Client: The target is a thiol peroxidase from Cytophagales: MATSKLDGQEIQLAGKIPEIGGEAPKFTIVKSDLTEMKLSDLAGNVIVIMSIPSLETGVCSKEIRTFNEKLSGMNGVKGLMVSKDLPFAMHRFCEVEGIENVIPGSDFRYGEFGRQYGMGILDGAFKGLLARAVFIVDKNMQLRYLELVDDIAHEPDYSMALDVVNKLLKD

The starting nanobody, numbered sequentially like the target, is: QVQLQESGGGLVQPGGSLRLSCAASGSSDERDQMGWYRQAPGKQRELVAAILNQNHYVYADSVKGRFTISRDNAKNTVYLQMNSLKPEDTAVYYCTAYQPSQLGWYWGQGTQVTVSS

A model of the two together, with the target as the first chain:
Amino acid sequence: MATSKLDGQEIQLAGKIPEIGGEAPKFTIVKSDLTEMKLSDLAGNVIVIMSIPSLETGVCSKEIRTFNEKLSGMNGVKGLMVSKDLPFAMHRFCEVEGIENVIPGSDFRYGEFGRQYGMGILDGAFKGLLARAVFIVDKNMQLRYLELVDDIAHEPDYSMALDVVNKLLKD
Amino acid sequence: QVQLQESGGGLVQPGGSLRLSCAASGSSDERDQMGWYRQAPGKQRELVAAILNQNHYVYADSVKGRFTISRDNAKNTVYLQMNSLKPEDTAVYYCTAYQPSQLGWYWGQGTQVTVSS
């Protein structure tokens, strides 16, 4: 079990934090068009998975826009954002914000991502939402990077994540 | 490149305590994932404890409540406080680091811990 913070207050996380070097845990999410997608559907790409509490917070929207821009034009890379927001909210957000390079994925139906990646928040004001983290999966479905952001209100380390993506693309 | 140097191993009676230290030299970073693995004779290496980043700790079930991992960033040193030691804790303990910037794992040479009457 792991912990994080929300505005300086410690919060408990549920589920299993995966190990670097192991196979990325499987999950199915619901896309903004209500179709389902498995993580394995993205195999063969370097996959950047953004765990976020909700699209409706300023940090989440900035993170998504930043990765949407940074991943633009990169061949062999897929961005996936995961939250508990319903697909309808994800659809509206992506249309309004012009998000085309990051796939919106809702964990509302099965909850598999939260359990398998240890992102479920157990207490505090965000109980039931997902913590903020970045996971990077290589072309062979192995987990190669994990940043559990220290405080959910803070942005992830974009430069480190992109450095890892670039190194994995050269593999 | 990171070099890891363990210390603090030794012989201790059951119920005793030891504190392992791991000094990191070379290009280390607070974002590196640091931890301890152990290997008993005839067994596979197993994770004991790790600091994933900043405030995120992972422990093997067999050591929860008895072992505590900590990090002193000023000294680039990771510690493993081992309390209530049992004979089954006897192993070579290896300090490890994973550096995302290098996509690389680094291992120390190991330090022996023996728990015996």

Consultant: Every structure and every effect on binding here is a computed prediction, not a measurement.

Client: Does the variant with binder edits Arg31 to Lys and Ser101 to Ile bind more tightly than the starting design, our reference?

Consultant: No, predicted binding is weaker. In the reference, CDR1's Arg31 forms a salt bridge with target Asp157, and both it and CDR3's Ser101 lie against target Met160. The variant has no dependable pose. Lysine's shorter reach or isoleucine's bulk could be responsible.

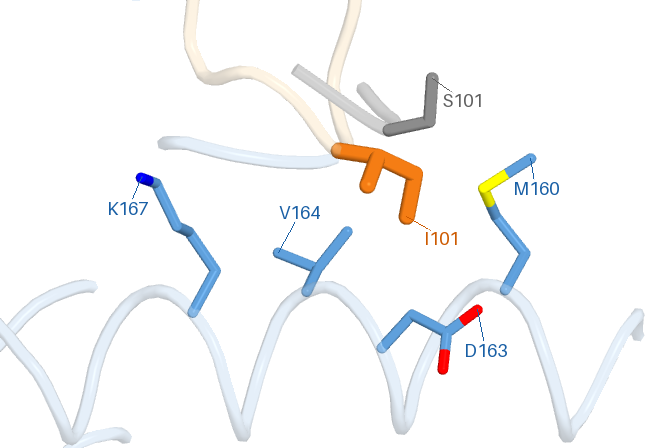
Ser101 to Ile near target Met160 and Lys167, with the old side chain gray, the new one orange and target residues blue. In every panel, a dashed line is a polar contact in that particular model; the text follows the consensus of the predictions, so the two can differ.

Client: How do Leu52 to Ala and Tyr98 to Arg affect recognition?

Consultant: Predicted recognition suffers, and the binder's placement becomes uncertain. Leu52 in CDR2 only grazes target Ile17, but Tyr98 in CDR3 rests on target Ile20 and hydrogen-bonds to the backbone of target Arg144. Arginine would remove the ring and might repel Arg144.

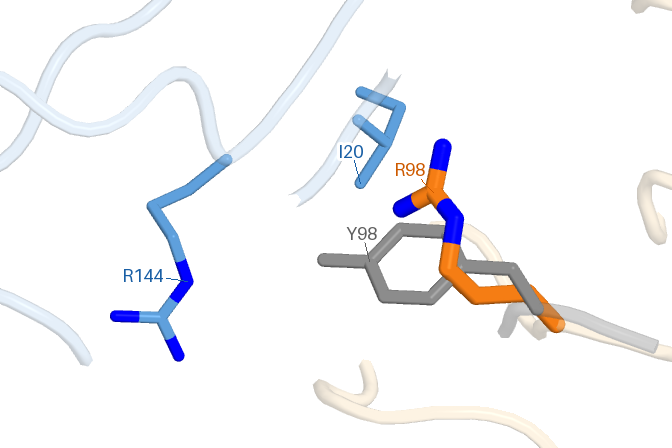
Tyr98 to Arg, overlaid on the reference pose, near target Ile20 and Arg144.

Client: Can a variant with Gln33 to Val and His56 to Met out-bind the reference?

Consultant: No, it is predicted to fall short, with no reliable pose. Gln33 in CDR1 brushes target Ile20 and Leu146. His56 in CDR2 hydrogen-bonds to the target backbone at Thr3 and Leu148, which methionine's side chain is unlikely to reproduce.

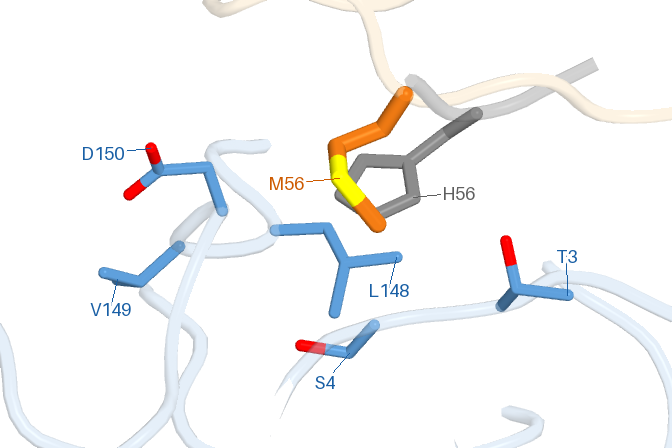
His56 to Met near target Thr3, Ser4 and Leu148.

Client: What's the outcome of Leu52 to Pro, Asn55 to Asp and Tyr98 to Phe?

Consultant: A predicted reduction, with the docking unresolved. Phenylalanine lacks the hydroxyl that probably bonds to target Arg144. Proline may also distort CDR2, and aspartate puts a negative charge where Asn55 skims target Asp150, so any edit could contribute.

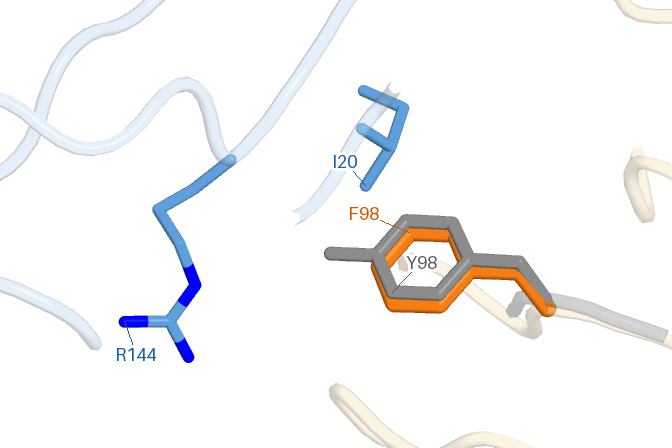
Tyr98 to Phe, overlaid on the reference pose, near target Ile20 and Arg144.

Client: Is binding tighter with Pro100 to Lys and Trp105 to Phe?

Consultant: No, it is expected to weaken. These CDR3 residues provide nonpolar contacts, Pro100 with target Tyr145 and Trp105 with target Ile20. No trustworthy pose emerges, perhaps because lysine brings charge to that surface while phenylalanine covers less of it.

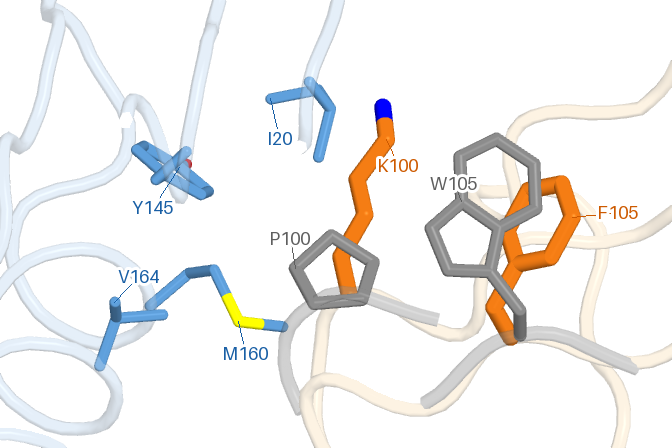
Pro100 to Lys and Trp105 to Phe, overlaid on the reference pose, near target Tyr145 and Ile20.

Client: What do Asn55 to Ser, Tyr98 to Phe and Pro100 to Gly do to recognition?

Consultant: It declines in the prediction, leaving no settled pose. Asn55 contributes little contact, but the Tyr98 hydroxyl goes again, and glycine may loosen CDR3 while leaving no side chain for target Tyr145.

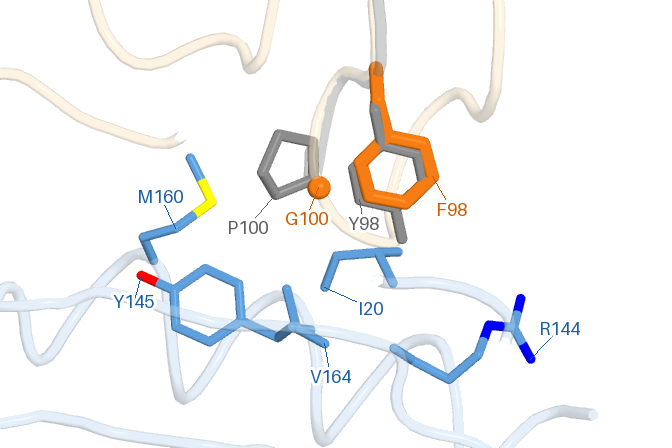
Tyr98 to Phe and Pro100 to Gly, overlaid on the reference pose, near target Arg144 and Tyr145.

Client: Can Gln33 to Phe with Ser101 to Leu beat the reference?

Consultant: No, the modelled binding is poorer and the placement doubtful. Both edits add bulk, at position 33 near target Ile20 and Leu146, and at 101 against the target helix carrying Met160. Crowding is a plausible cause.

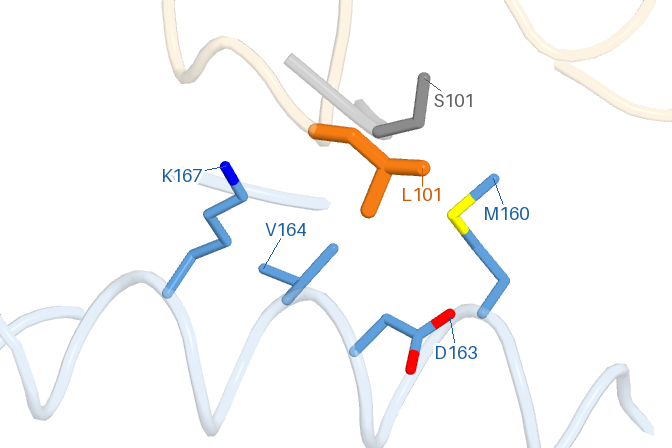
Ser101 to Leu near target Met160, Asp163 and Lys167.

Client: What comes of Arg31 to Ile, Gln54 to Asp and His56 to Lys?

Consultant: A drop in predicted binding, without a credible pose. Isoleucine cannot form the salt bridge to target Asp157, and lysine may not replace His56's hydrogen bonds. Gln54 in CDR2 has no lasting contact, but aspartate there could be repelled by target Glu147 and Asp150.

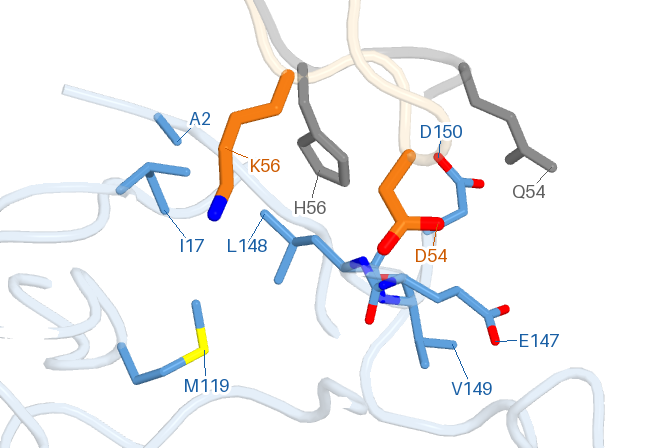
His56 to Lys and Gln54 to Asp, overlaid on the reference pose, near target Glu147, Leu148 and Asp150.

Client: Do Tyr98 to Ile and Leu103 to Ala tighten binding?

Consultant: No, they are predicted to loosen it, and no clear pose remains. Leu103 in CDR3 leans on Lys167 and Leu168 of the target helix, probably beyond alanine's reach. Isoleucine at 98 offers no hydroxyl for target Arg144.

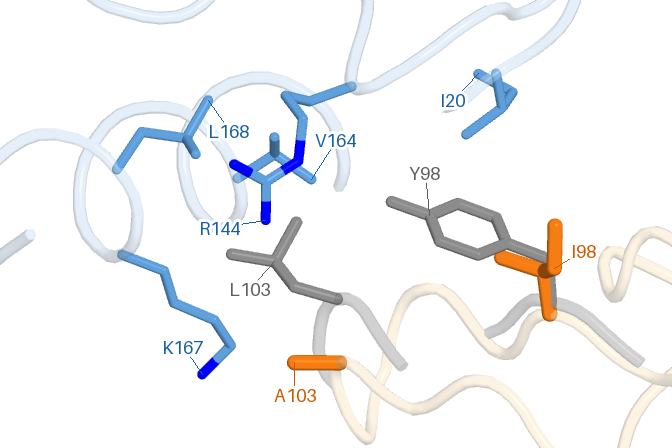
Leu103 to Ala and Tyr98 to Ile, overlaid on the reference pose, near target Leu168 and Ile20.

Client: How does recognition respond to Asn55 to His and Tyr98 to Asp?

Consultant: It is computed to worsen, with the binder's position uncertain. Asn55 is peripheral, so I suspect the aspartate more. Although it might attract target Arg144, it gives up the ring covering target Ile20.

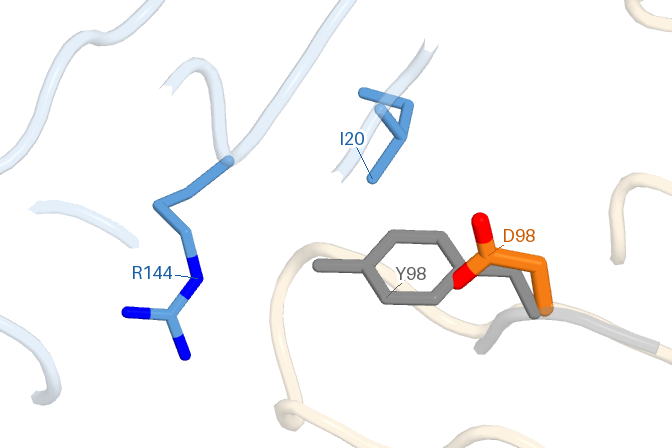
Tyr98 to Asp, overlaid on the reference pose, near target Ile20 and Arg144.

Client: Can Asn53 to Leu, Gln54 to Glu and Leu103 to Asn outdo the reference?

Consultant: No, that variant trails in the prediction and lacks a convincing pose. Asn53 in CDR2 hydrogen-bonds to the backbone of target Leu148, a bond leucine may forfeit. Glutamate approaches acidic target residues, and asparagine is a polar match for nonpolar target Leu168. Their effects cannot be separated.

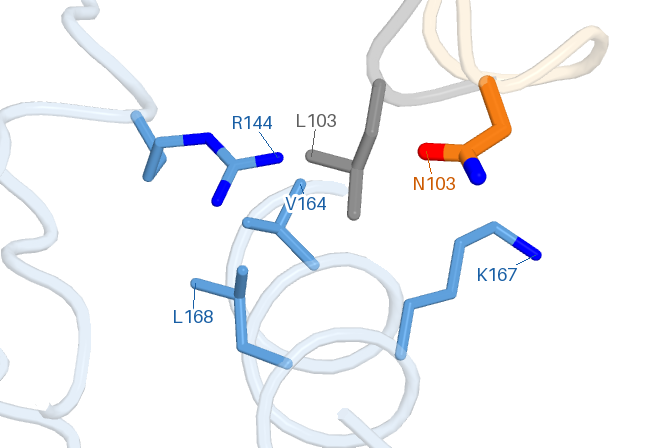
Leu103 to Asn, overlaid on the reference pose, near target Lys167 and Leu168.

Client: What's the result of Arg31 to Ile, Pro100 to Ile and Trp105 to Arg?

Consultant: Lower predicted binding, with no firm placement. The charge partnering target Asp157 disappears, as does the aromatic ring on target Ile20. Isoleucine might also fit less well than proline beside target Tyr145.

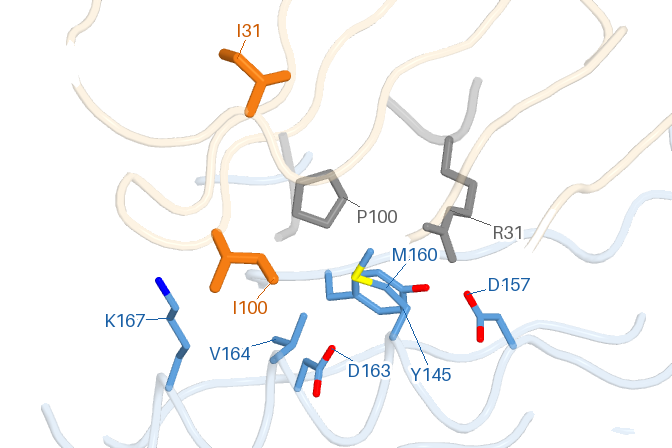
Pro100 to Ile and Arg31 to Ile near target Tyr145, Asp157 and Met160.

Client: Does the variant with Asn53 to Arg and Ser101 to Ala bind more tightly?

Consultant: Yes, much more tightly by prediction, and it becomes the reference. Arg53 trades the hydrogen bond to target Leu148 for packing along Tyr145 and Glu147 on the same strand. Ala101 leaves target Met160, and its backbone hydrogen-bonds to target Lys167. Binder Pro100 now reaches Met160, and binder Gln54 bonds to Glu147. Arginine may suit this acidic area while alanine lets CDR3 settle, but neither edit is tested alone.

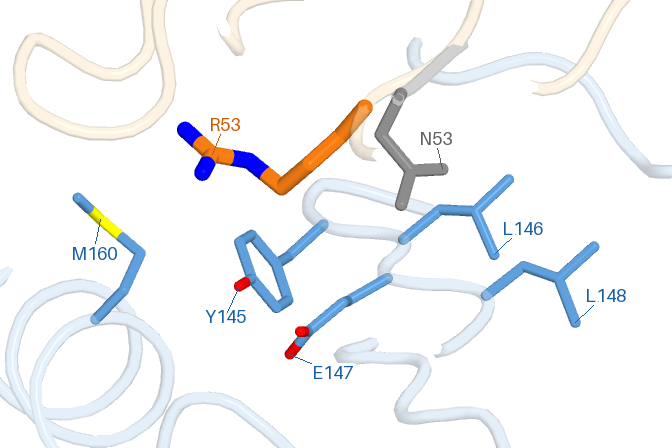
Asn53 to Arg near target Tyr145, Glu147 and Leu148.

Client: How do Pro100 to Ala and Leu103 to Phe change recognition?

Consultant: Predicted recognition suffers badly, and the pose becomes unreliable. Alanine offers less surface to target Tyr145 and Met160, while a rigid phenylalanine ring may not fit where leucine meets target Lys167 and Leu168.

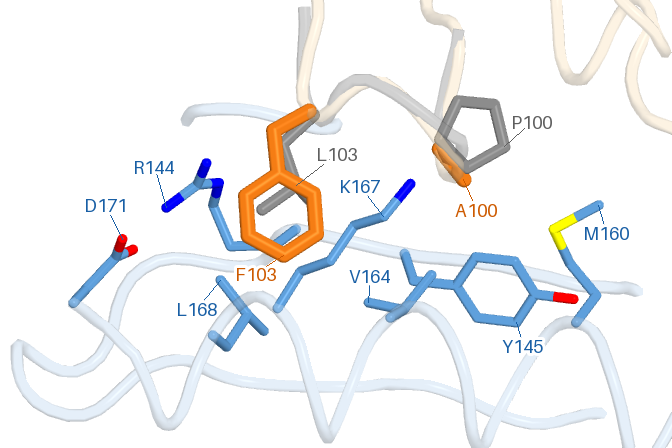
Leu103 to Phe and Pro100 to Ala near target Tyr145, Met160 and Leu168.

Client: Can Tyr57 to Trp with Trp105 to Leu out-bind the reference?

Consultant: No, it is predicted to fall far short, with no assured pose. Tyr57 in CDR2 lightly touches target Met1 and Ala2, where tryptophan could be awkward. Leucine, like the earlier replacements at 105, may cover target Ile20 less well than the broad tryptophan ring.

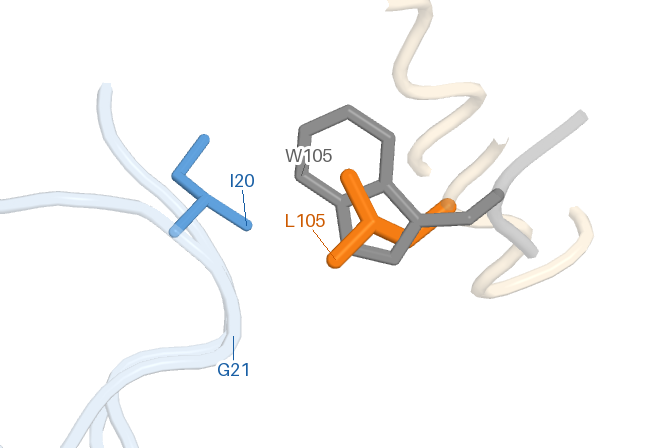
Trp105 to Leu near target Ile20 and Gly21.

Client: What's the outcome of Gln54 to His and Pro100 to Thr?

Consultant: A predicted improvement, so both edits join the reference. His54 keeps the hydrogen bond to target Glu147 and the contact with Asp150, and adds Val149. Thr100 preserves the packing on target Tyr145 and Met160. Binder Leu103 gains target Val164, although Arg53 loses its packing on Tyr145. Histidine's ring may fill this spot better, and threonine seems close enough to proline in size.

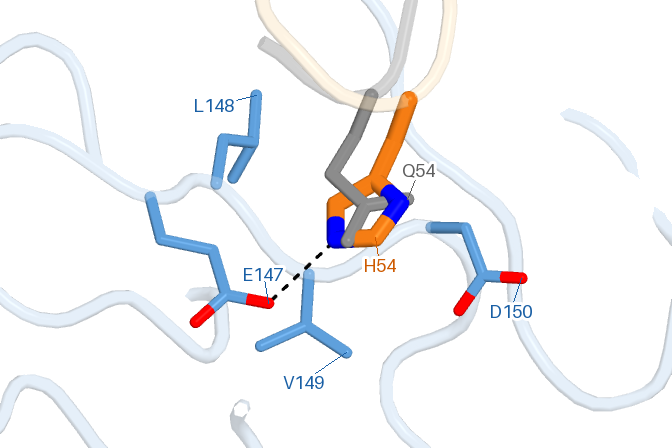
Gln54 to His near target Glu147, Val149 and Asp150.

Client: Is binding tighter with Arg53 to Ile, His56 to Gly and Val58 to Ser?

Consultant: Yes, it is predicted to be tighter, making this the reference. Position 53 gives up a hydrogen bond to target Tyr145 and a salt bridge to Asp157, which it has in the preceding model. Isoleucine instead packs against target Tyr145, Glu147 and Met160. Glycine sheds His56's side-chain contacts, and both Ile53 and Gly56 pair backbone to backbone with target Leu148. Ser58 in CDR2 makes only glancing contacts.

Binder Leu52 now rests on Leu148, and His54 exchanges packing on target Asp150 for a backbone bond. Binder Leu47 loses target Glu19, and Ala101 loses its bond to Lys167. I infer that glycine, unlike methionine or lysine, lets CDR2 lie closer along the target strand, though the three edits share the credit.

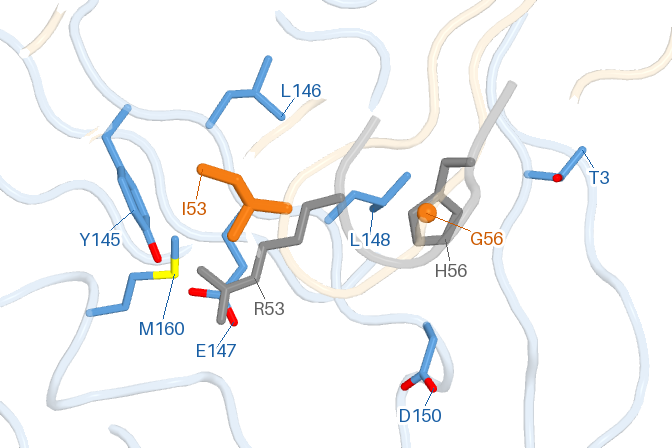
Arg53 to Ile and His56 to Gly near target Tyr145, Glu147, Leu148 and Met160.

Client: What do Thr100 to Arg and Ala101 to Val do to recognition?

Consultant: It is predicted to suffer greatly. Thr100 sits against target Tyr145, Met160 and Val164, whereas arginine keeps only Tyr145. Ala101 just grazes target Lys167, while valine bonds to it through the backbone and touches Met160. Those gains apparently cannot offset a long, charged residue in threonine's snug site, and valine's bulk may also hurt.

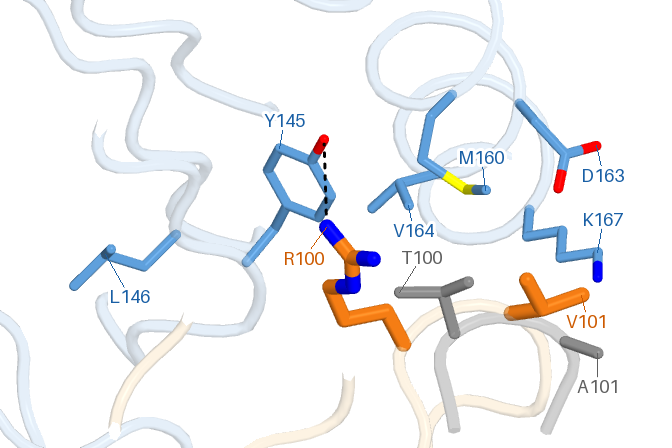
Thr100 to Arg and Ala101 to Val near target Tyr145, Met160, Val164 and Lys167.

Client: Which design is best overall?

Consultant: The one carrying Ile53, His54, Gly56, Ser58, Thr100 and Ala101, which has a confidently modelled interface and far better predicted binding than the start: QVQLQESGGGLVQPGGSLRLSCAASGSSDERDQMGWYRQAPGKQRELVAAILIHNGYSYADSVKGRFTISRDNAKNTVYLQMNSLKPEDTAVYYCTAYQTAQLGWYWGQGTQVTVSS

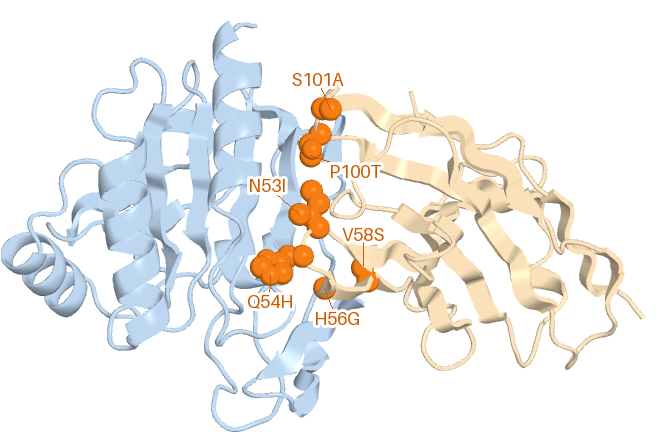
The final complex, with the target pale blue, the binder pale orange and side chains that differ from the start as orange spheres.

Client: What does this target want from a binder?

Consultant: The predictions favor a CDR2 whose backbone pairs with target Leu148 and Asp150, with Ile53 providing nonpolar packing, His54 bonding to Glu147 and glycine at 56. The backbones of binder Tyr57 and Tyr59 also pair with the target's N-terminal strand, while framework Tyr37 and Lys64 bond to target Glu19 and Gln12.

They favor a compact Thr100, a small residue at 101 and Leu103 along the target helix from Met160 to Leu168, aromatic Tyr98 and Trp105 over target Ile20, and Arg31 opposite target Asp157. They disfavor acids at 54, long charged side chains at 100, bulk at 101, and replacing Arg31, Tyr98, Leu103 or Trp105. Every variant combines edits, so each single-position preference remains an inference.